# Binder notes: KH domain-containing protein

The target is a KH domain-containing protein from Candidatus Woesearchaeota; the sequence may be one domain of it.

Target sequence: MNKIIYDSNTVFFMRLFDLITKAKLKDCIITENMAVYIVEEGETGKAVGKGGINVRTLEKKTKRKIKIAEFSPEILKFIKNLVAPVQLINAEKEDGIITLTAKDLKSRGLLIGRNGTNLRFFESIIKRYFPEIKEIKVK

Starting binder, the first template: DKDFSIKYIPYFDEKTKKDILKIYYIFLGKLIIIIVDPEDGTYKIKGAKTEDDKRFARTLGRLALQ

Predicted starting complex, target first:
């Protein structure tokens, strides 16, 4: 049984999401600065709400930046959803290594983050679902 | 806060010979129990009265099975 078990703090954020959006949640990852909600396929519109109303409400109640990302069993599609709104020219997977090509230098910097923190965060999320992945690189 | 907590408790059901996962979820003083049967891919919910409580309990059950 390969279960993700949530602590009470994370479940509180999941409950807020459920109350506000009623969208089908697949996962929730909470950091000091962010709440990341992974939603089932097709649930992004419901999660975000008309005009982004649900995201704004979640930001107010959680005091965190909100990221909504739609899950996909196609790993490259899921990564594109996860790093949005950063635009990628290309995404490839070879031998457990994913290589992303960012649109420009600013986008590359946003993907990687200070000391690689954003990139490692995205890696950790991907590995929850695709444990065969060793690493994500950005060109 | 004691008004909001969750615990995941595994146990073996002697009657059915199955490994069961009980989720004890407390929200605003209300206790909701989700009894998850991973072998059957099912769950039961006890203590959820409102639609909001039922919907979230279903989410907890579904996530425990995925």
């Amino acid at each position: 049984m390969n279960k993700i078990i949530y602590d009470s703090n994370t479940v509180f954020f999941m409950r807020l999401f459920d109350l506000i959006t009623k969208a089908k949640l697949k996962d929730c990852i909470i950091t000091e600065n962010m709440a990341v909600y992974i939603v089932e396929e097709g649930e992004t519109g419901k999660a975000v709400g008309k005009g982004g109303i649900n995201v704004r409400t979640l930001e107010k109640k959680t005091k965190r930046k909100i990221k909504i990302a739609e899950f996909s069993p196609e790993i490259l599609k899921f990564i594109k959803n996860l790093v949005a709104p950063v635009q990628l020219i290309n995404a490839e997977k070879e031998d457990g290594i994913i290589t992303l090509t960012a649109k420009d230098l600013k986008s590359r910097g946003l993907l990687i983050g200070r000391n690689g923190t954003n990139l490692r965060f995205f890696e950790s999320i991907i590995k929850r679902y695709f444990p065969e992945i060793k690493e994500i690189k950005v060109k | 806060d004691k008004d909001f907590s969750i615990k995941y408790i595994p146990y073996f059901d002697e009657k059915t010979k199955k490994d069961i996962l009980k989720i004890y979820y407390i929200f605003l003083g209300k206790l909701i129990i989700i009894i998850v049967d991973p072998e059957d891919g099912t769950y039961k919910i006890k203590g959820a009265k409102t639609e909001d409580d039922k919907r979230f309990a279903r989410t907890l059950g579904r996530l425990a099975l995925q």

Structures and binding changes alike come from a structure prediction model; nothing here is measured in the lab.

## Step 1: R55Y/F56Y

Both mutations sit on the binder's helix. In the template, Arg55 forms a salt bridge with target Asp18, hydrogen-bonds to that residue's backbone and lies against Asp18 and Lys22. Its neighbor Phe56 packs against target Val11, Met14, Arg15 and Asp18.

In this model, R55Y/F56Y appears to leave the binder much worse at binding the target, so the template stays. The model finds no placement it trusts, so the new contacts can't be read. One likely cost is Arg55's positive charge, which pairs with Asp18 and which tyrosine lacks.

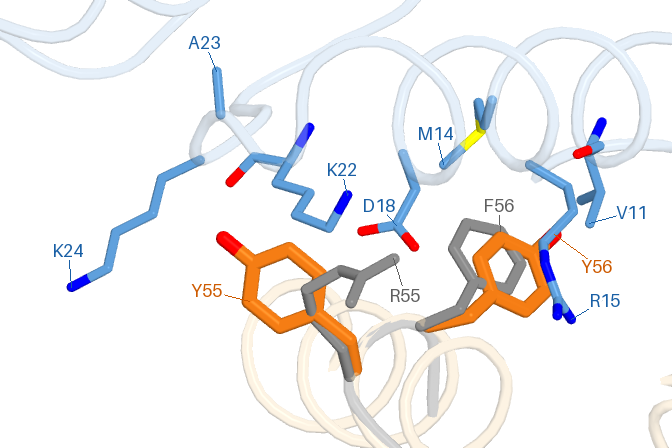
Close-up of R55Y and F56Y near target Val11, Met14, Arg15, Asp18 and Lys22, with the old side chains in gray, the new ones in orange and the target's residues in blue. In every panel, a dashed line is a polar contact in that particular model; only those that persist from model to model count as bonds in the text.

## Step 2: F56Q/L65E

Phe56 changes again, this time to glutamine, along with Leu65 further down the helix. Leu65 has no steady contact with the target.

Predicted engagement of the target by the F56Q/L65E variant wanes sharply, and the template is kept. Gln56 holds on to Arg15 only, and Glu65 touches nothing. Elsewhere, Phe4 loses its packing on Ser8 and Val11, and Tyr25 its hydrogen bond to Arg15, while Ile6 gains packing on Asp7. A polar glutamine is probably a poor substitute for a greasy aromatic ring beside Val11 and Met14, though L65E may share the blame.

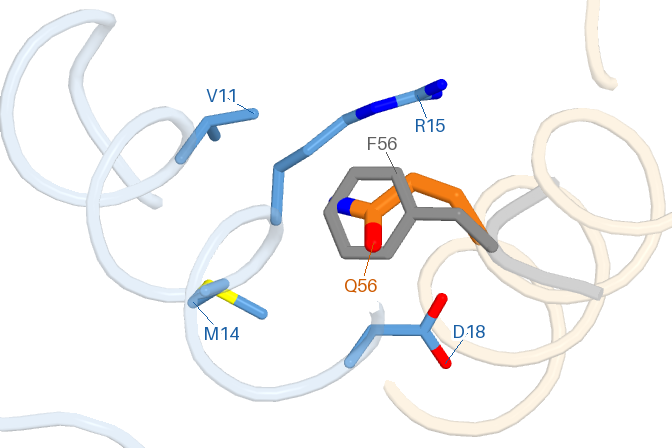
Close-up of F56Q with target Val11, Met14, Arg15 and Asp18.

## Step 3: D52L/R55H/L63I/A64E

Four helix positions change. Asp52 packs on target Leu19, Arg55 holds Asp18 and Lys22 as before, Leu63 packs on Lys26, and Ala64 has no steady contact.

Predicted affinity, D52L/R55H/L63I/A64E: a steep decline from the running best. The template does not change. Leu52 still sits on Leu19, Ile63 adds Tyr6 to Lys26, and Glu64 reaches Lys3. His55 keeps a hydrogen bond to Asp18 and the packing, but the salt bridge is gone; Gln66 also loses its hydrogen bond to the backbone of Lys26. The weaker charge pairing at 55 is a plausible cause, since histidine is shorter than arginine and mostly uncharged at neutral pH.

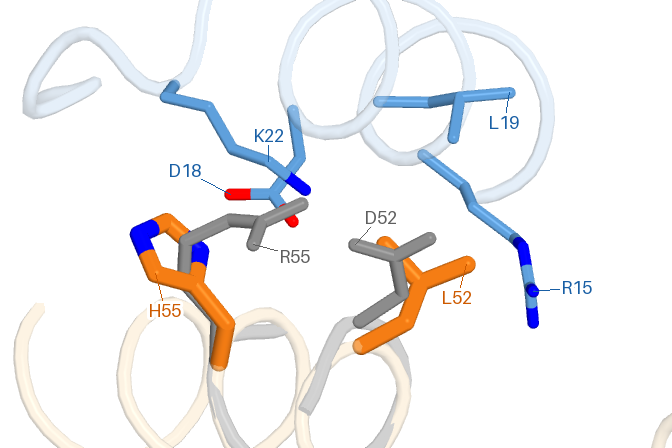
Close-up of D52L and R55H with target Arg15, Asp18, Leu19 and Lys22.

## Step 4: S5L/T59N

Ser5, in the loop near the binder's start, only grazes target Ser8. Thr59, on the helix, sits at the edge of Asp18.

Annotation for the binder: S5L/T59N is predicted to make it bind the target worse, and the template holds. Leu5 still only grazes Ser8. Asn59 gains a hydrogen bond to Asp18, while neighboring Phe4 loses its packing on Ser8. These contacts don't clearly explain the decline; the new hydrogen bond evidently does not make up for whatever is lost.

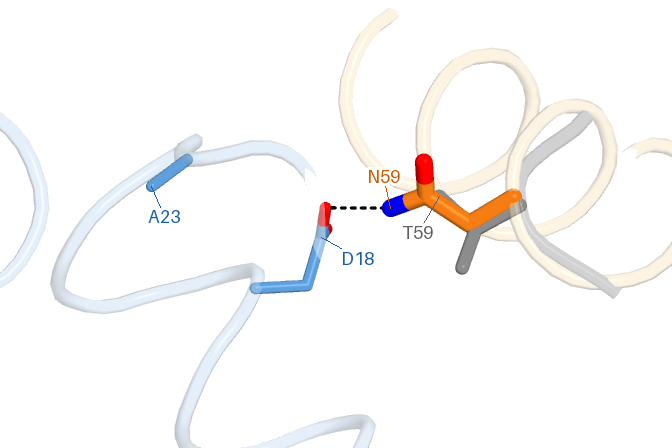
Close-up of T59N with target Asp18 and Ala23.

## Step 5: I6Q/D52Q

Ile6, in the first loop, packs on target Ser8 and Val11, and its backbone hydrogen-bonds to Ser8. Asp52 packs on Leu19.

In this model, I6Q/D52Q appears to leave the binder much worse at binding the target; the template carries on. The Gln6 side chain hydrogen-bonds to Ser8 and to the backbones of Tyr6 and Asp7, and still packs on Ser8 and Val11. Gln52 stays on Leu19, but Arg55 loses its hydrogen bond to the backbone of Asp18. A likely reason is that glutamine is a polar replacement for a greasy side chain next to Val11.

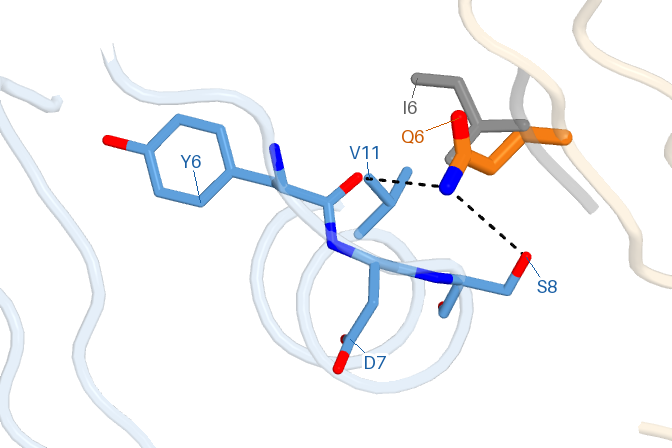
Close-up of I6Q with target Tyr6, Asp7, Ser8 and Val11.

## Step 6: F4M/L63F

Phe4, in the first loop, packs on target Ser8, Val11 and Phe12. Leu63, near the end of the helix, packs on Lys26.

Predicted engagement of the target by the F4M/L63F variant wanes, and the template stays. Met4 gives up Ser8 but gains Arg15, keeping Val11 and Phe12. Phe63 spreads over Tyr6, Met14, Leu25, Lys26 and Asp27. With more contacts on show than before, the listed interactions do not account for the loss.

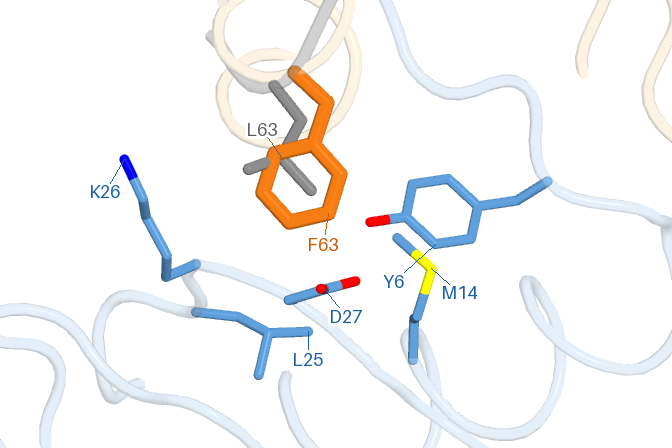
Close-up of L63F with target Tyr6, Met14, Leu25, Lys26 and Asp27.

## Step 7: F4L/R62S/L65N/Q66L

Phe4 packs as before. Arg62, on the helix, forms a salt bridge with target Glu40 and hydrogen-bonds to the backbone of Leu25. Leu65 is without steady contact, and Gln66, the last residue, hydrogen-bonds to Lys26 through both its side chain and its backbone.

Predicted affinity, F4L/R62S/L65N/Q66L: a large decline from the running best. The template is retained. Leu4 keeps all three of its neighbors, but Ser62 and Asn65 have no steady contact and Leu66 only brushes Lys3. The likeliest cost is at the end of the chain, where short or greasy side chains can't replace the charged and polar contacts of Arg62 and Gln66.

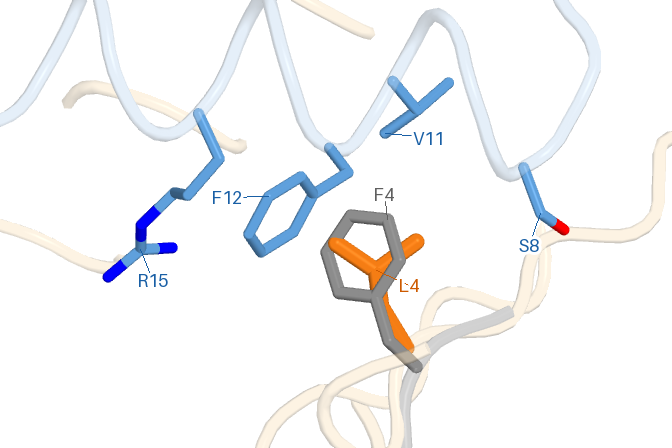
Close-up of F4L with target Ser8, Val11, Phe12 and Arg15.

## Step 8: Y8S/F56I

Tyr8, on the first strand, packs on target Ile5. Phe56 packs on Val11, Met14, Arg15 and Asp18.

Annotation for the binder: Y8S/F56I is predicted to make it bind the target far worse, so the template remains. Ser8 of the binder makes no steady contact, Ile56 keeps only Arg15 and Asp18, and Tyr25 loses Val11. Replacing two large aromatic side chains with smaller ones probably leaves less of the target covered.

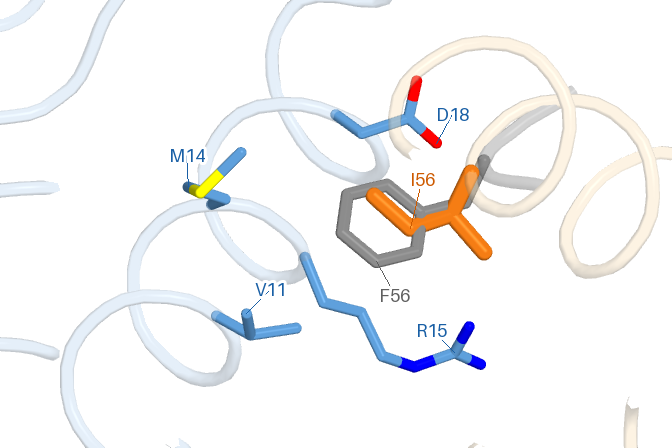
Close-up of F56I with target Val11, Met14, Arg15 and Asp18.

## Step 9: F4W/I6V/R55Q/L65K

Two loop positions and two helix positions change. Phe4 and Ile6 pack around target Ser8 and Val11, Arg55 pairs with Asp18, and Leu65 has no steady contact.

In this model, F4W/I6V/R55Q/L65K appears to leave the binder much worse at binding the target, and the template is untouched. The predicted placement is too uncertain to read any contacts from. Neutral Gln55 cannot form the salt bridge to Asp18, which may contribute, but nothing separates the four mutations.

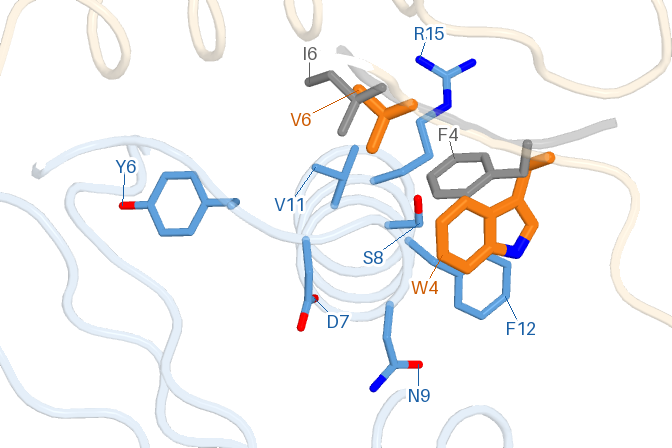
Close-up of F4W and I6V with target Tyr6, Asp7, Ser8, Val11, Phe12 and Arg15.

## Step 10: S5E/P10Q/Y25F/L63I

Ser5 grazes target Ser8, and Pro10, on the first strand, has no steady contact. Tyr25, on the second strand, packs on Val11 and hydrogen-bonds to Arg15. Leu63 packs on Lys26.

Predicted engagement of the target by the S5E/P10Q/Y25F/L63I variant intensifies, and all four mutations pass into the new template. Phe25 loses the hydrogen bond but packs on both Val11 and Arg15. Ile63 adds Tyr6 to Lys26, Gln10 comes near Met1, and Glu5 still only grazes Ser8. Phe4 trades packing on Ser8 and Val11 for a backbone hydrogen bond to Ser8, and Ile6 gains Asp7. The extra greasy packing at 25 and 63 may help, but no single mutation can be credited; L63I also appears in the losing set of step 3.

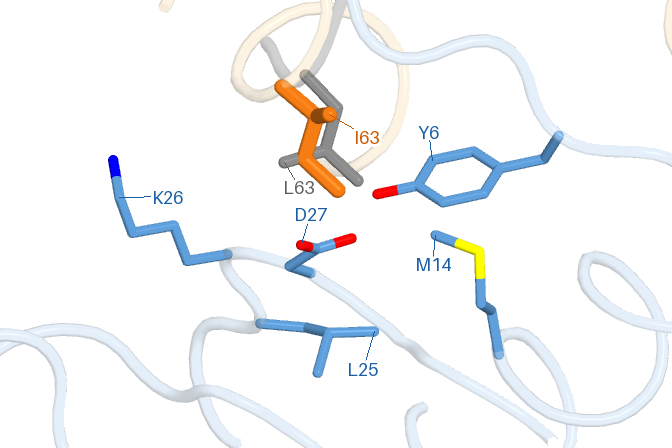
Close-up of L63I with target Tyr6, Met14, Leu25, Lys26 and Asp27.

## Step 11: I6P/E39K

In the new template, Ile6 packs on target Asp7 and Val11. Glu39, in a loop, has no steady contact.

Predicted affinity, I6P/E39K: a large decline from the running best. The template stays as step 10 left it. The binder shifts on the target: Pro6 only grazes Ile4, and Lys39 touches nothing. Asp1, Lys2 and Asp3 pick up contacts with Ser8 and Ile5, while Phe4 loses its backbone hydrogen bond to Ser8 and its packing on Phe12 and Arg15. Proline restricts the backbone, which may be what disturbs this loop.

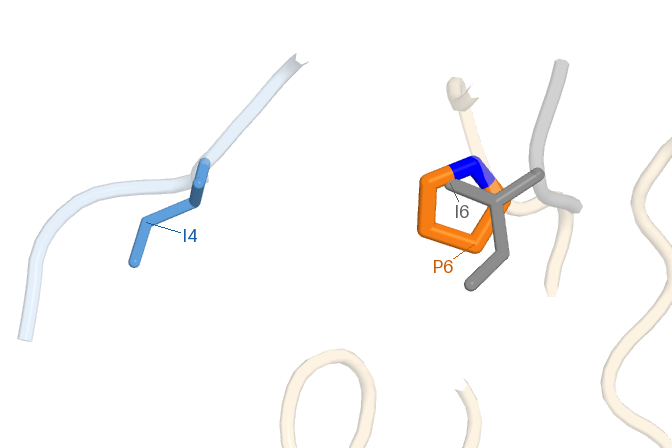
Close-up of I6P near target Ile4, with the old binder laid onto the new pose.

## Step 12: F4N/I26P

Phe4 packs on target Phe12 and Arg15, and its backbone hydrogen-bonds to Ser8. Ile26, in a loop, has no steady contact.

Annotation for the binder: F4N/I26P is predicted to make it bind the target better, and both mutations join the template. The pose shifts again. Asn4 hydrogen-bonds to Arg15 and packs on it, while Pro26 still touches nothing. Ile6 swaps Asp7 for Arg15. Tyr8 swaps Ile5 for Tyr6 and gains a backbone hydrogen bond to Ser8, and Phe25 lets go of Val11. Polar asparagine plausibly suits the charged Arg15, though I26P could matter too.

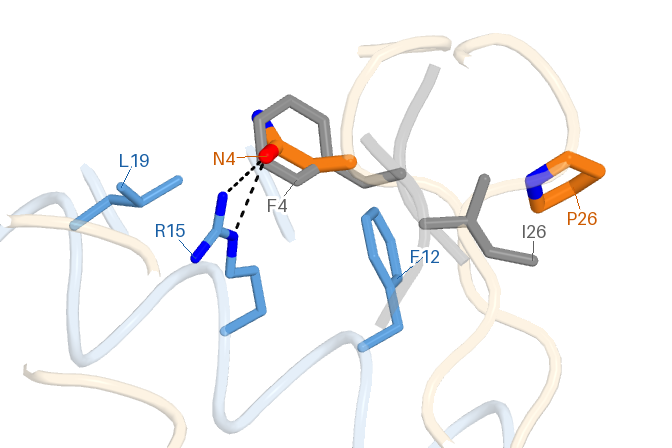
Close-up of F4N and I26P with target Phe12, Arg15 and Leu19, with the old binder laid onto the new pose.

## Step 13: N4Y/K7S/Y8L/I63M

Asn4 holds target Arg15. Lys7, on the first strand, grazes Ser8. Tyr8 packs on Tyr6, Ser8 and Val11 and has its backbone hydrogen bond to Ser8, and Ile63 packs on Tyr6 and Lys26.

In this model, N4Y/K7S/Y8L/I63M appears to leave the binder much worse at binding the target; the step 12 template is kept. Tyr4 moves to Phe12, Leu16 and Leu19. Leu8 keeps the backbone hydrogen bond but packs on Tyr6 and Asp7, and Met63 spreads over Ile4, Tyr6, Met14, Lys26 and Asp27. Losing the hydrogen bond to Arg15 may outweigh the added packing.

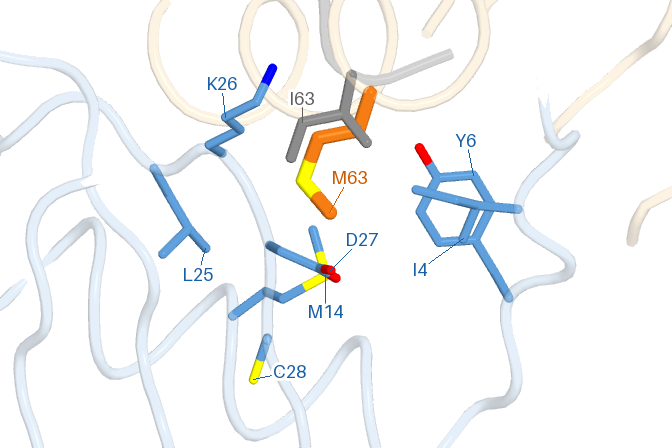
Close-up of I63M with target Ile4, Tyr6, Met14, Leu25, Lys26 and Asp27.

## Step 14: I6E/F25Y/F56W/R62N

Ile6 packs on target Val11 and Arg15, Phe25 on Arg15, and Phe56 on Val11, Met14, Arg15 and Asp18. Arg62 forms its salt bridge with Glu40.

Predicted engagement of the target by the I6E/F25Y/F56W/R62N variant wanes sharply, leaving the template as it was. Glu6 turns to Phe12, Tyr25 regains a hydrogen bond to Arg15, and Trp56 keeps all four neighbors. Asn62 has no steady contact, Asn4 lets go of Arg15, and Leu60 loses Met14. The missing charge pair with Glu40 is one likely cost.

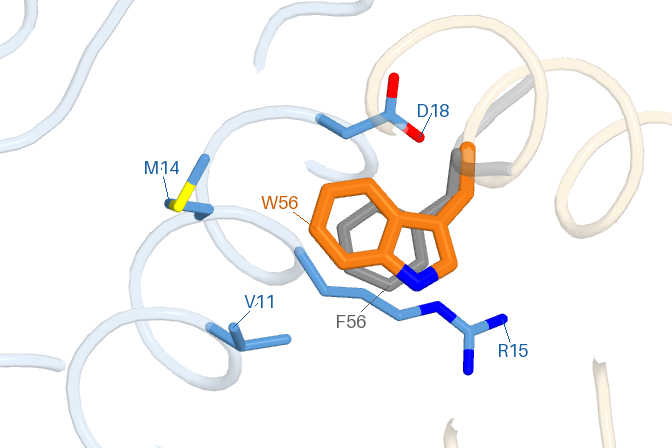
Close-up of F56W with target Val11, Met14, Arg15 and Asp18.

## Step 15: Y8V/Q10P/D53A/F56Y

Tyr8 and Phe56 pack as in step 14's template. Gln10 packs on target Ile5, and Asp53, on the helix, forms a salt bridge with Arg15.

Predicted affinity, Y8V/Q10P/D53A/F56Y: a large decline from the running best. The template persists. No trustworthy placement emerges, so the contacts cannot say why. Alanine at 53 does remove the negative charge that faces Arg15, a plausible part of the loss.

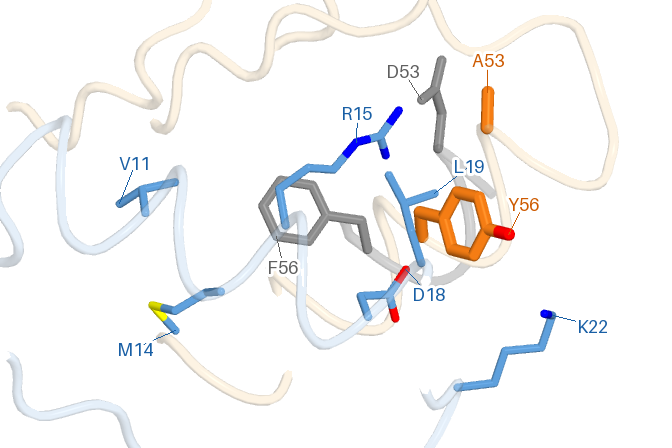
Close-up of D53A and F56Y with target Val11, Met14, Arg15, Asp18 and Leu19.

## Step 16: I6M/Q10I/D19Y/R55E

Ile6 packs on target Val11 and Arg15, and Gln10 on Ile5. Asp19, on the second strand, forms a salt bridge with Lys3, and Arg55 forms one with Asp18.

Annotation for the binder: I6M/Q10I/D19Y/R55E is predicted to make it bind the target far worse, and the template stands. Met6 packs on Val11 and Phe12, Ile10 grazes Ile5, and Tyr19 packs on Met1. Glu55 now sits near Asp18, and Phe56 loses its packing on Met14 and Asp18. New polar contacts from Asp52, Phe56 and Thr59 don't rescue the design. Repulsion between two negative charges, Glu55 and Asp18, is a likely reason.

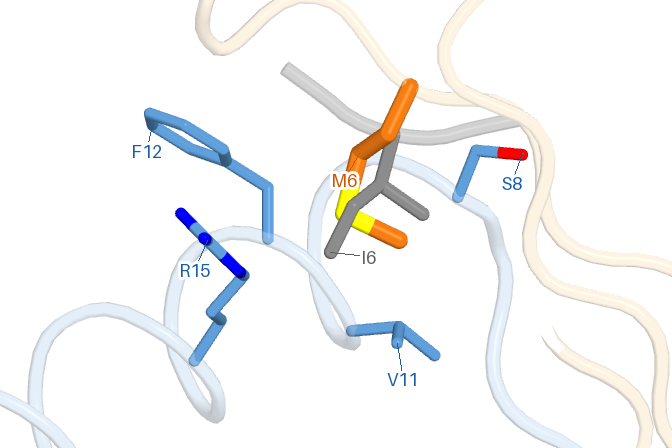
Close-up of I6M with target Ser8, Val11, Phe12 and Arg15.

## The resulting design

The best design is the step 12 template, carrying F4N/S5E/P10Q/Y25F/I26P/L63I. It is predicted to bind far better than the starting binder.

Final binder sequence: DKDNEIKYIQYFDEKTKKDILKIYFPFLGKLIIIIVDPEDGTYKIKGAKTEDDKRFARTLGRIALQ

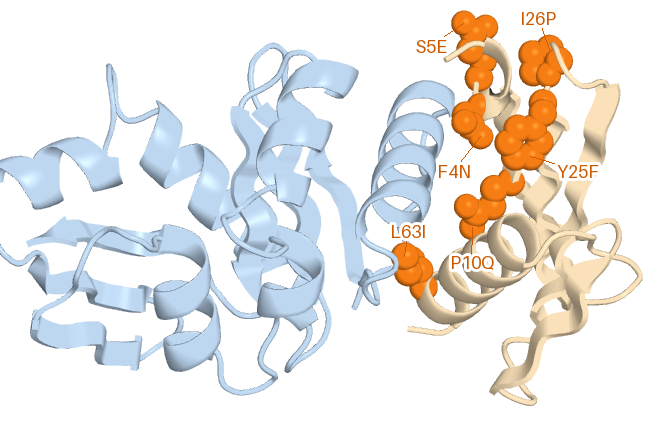
The whole final complex, with the target in pale blue, the binder in pale orange and the side chains that differ from the start as orange spheres.

## What this target wants from a binder

The predictions favor a helix that combines charge with one aromatic anchor. Position 55 wants arginine, opposite target Asp18: tyrosine, histidine, glutamine and glutamate all appear in sets that lose badly. Position 56 wants phenylalanine, against Val11, Met14, Arg15 and Asp18; tyrosine, glutamine, isoleucine and tryptophan fare no better there. Asp53 facing Arg15 and Arg62 facing Glu40 also look worth keeping. All these losses come from combined mutations, so each lesson is a strong hint rather than proof.

In the first loop, position 6 favors isoleucine over every replacement tried. Position 4 does well with asparagine beside Arg15, at least together with I26P. Tyrosine at 8, phenylalanine at 25 and isoleucine at 63 belong to the best design, but their separate effects are unknown.

Avoid a negative charge near Asp18, proline at position 6, and polar side chains where Phe56 sits. And don't judge by contact count: T59N, L63F and I63M all gain contacts within designs predicted to bind worse.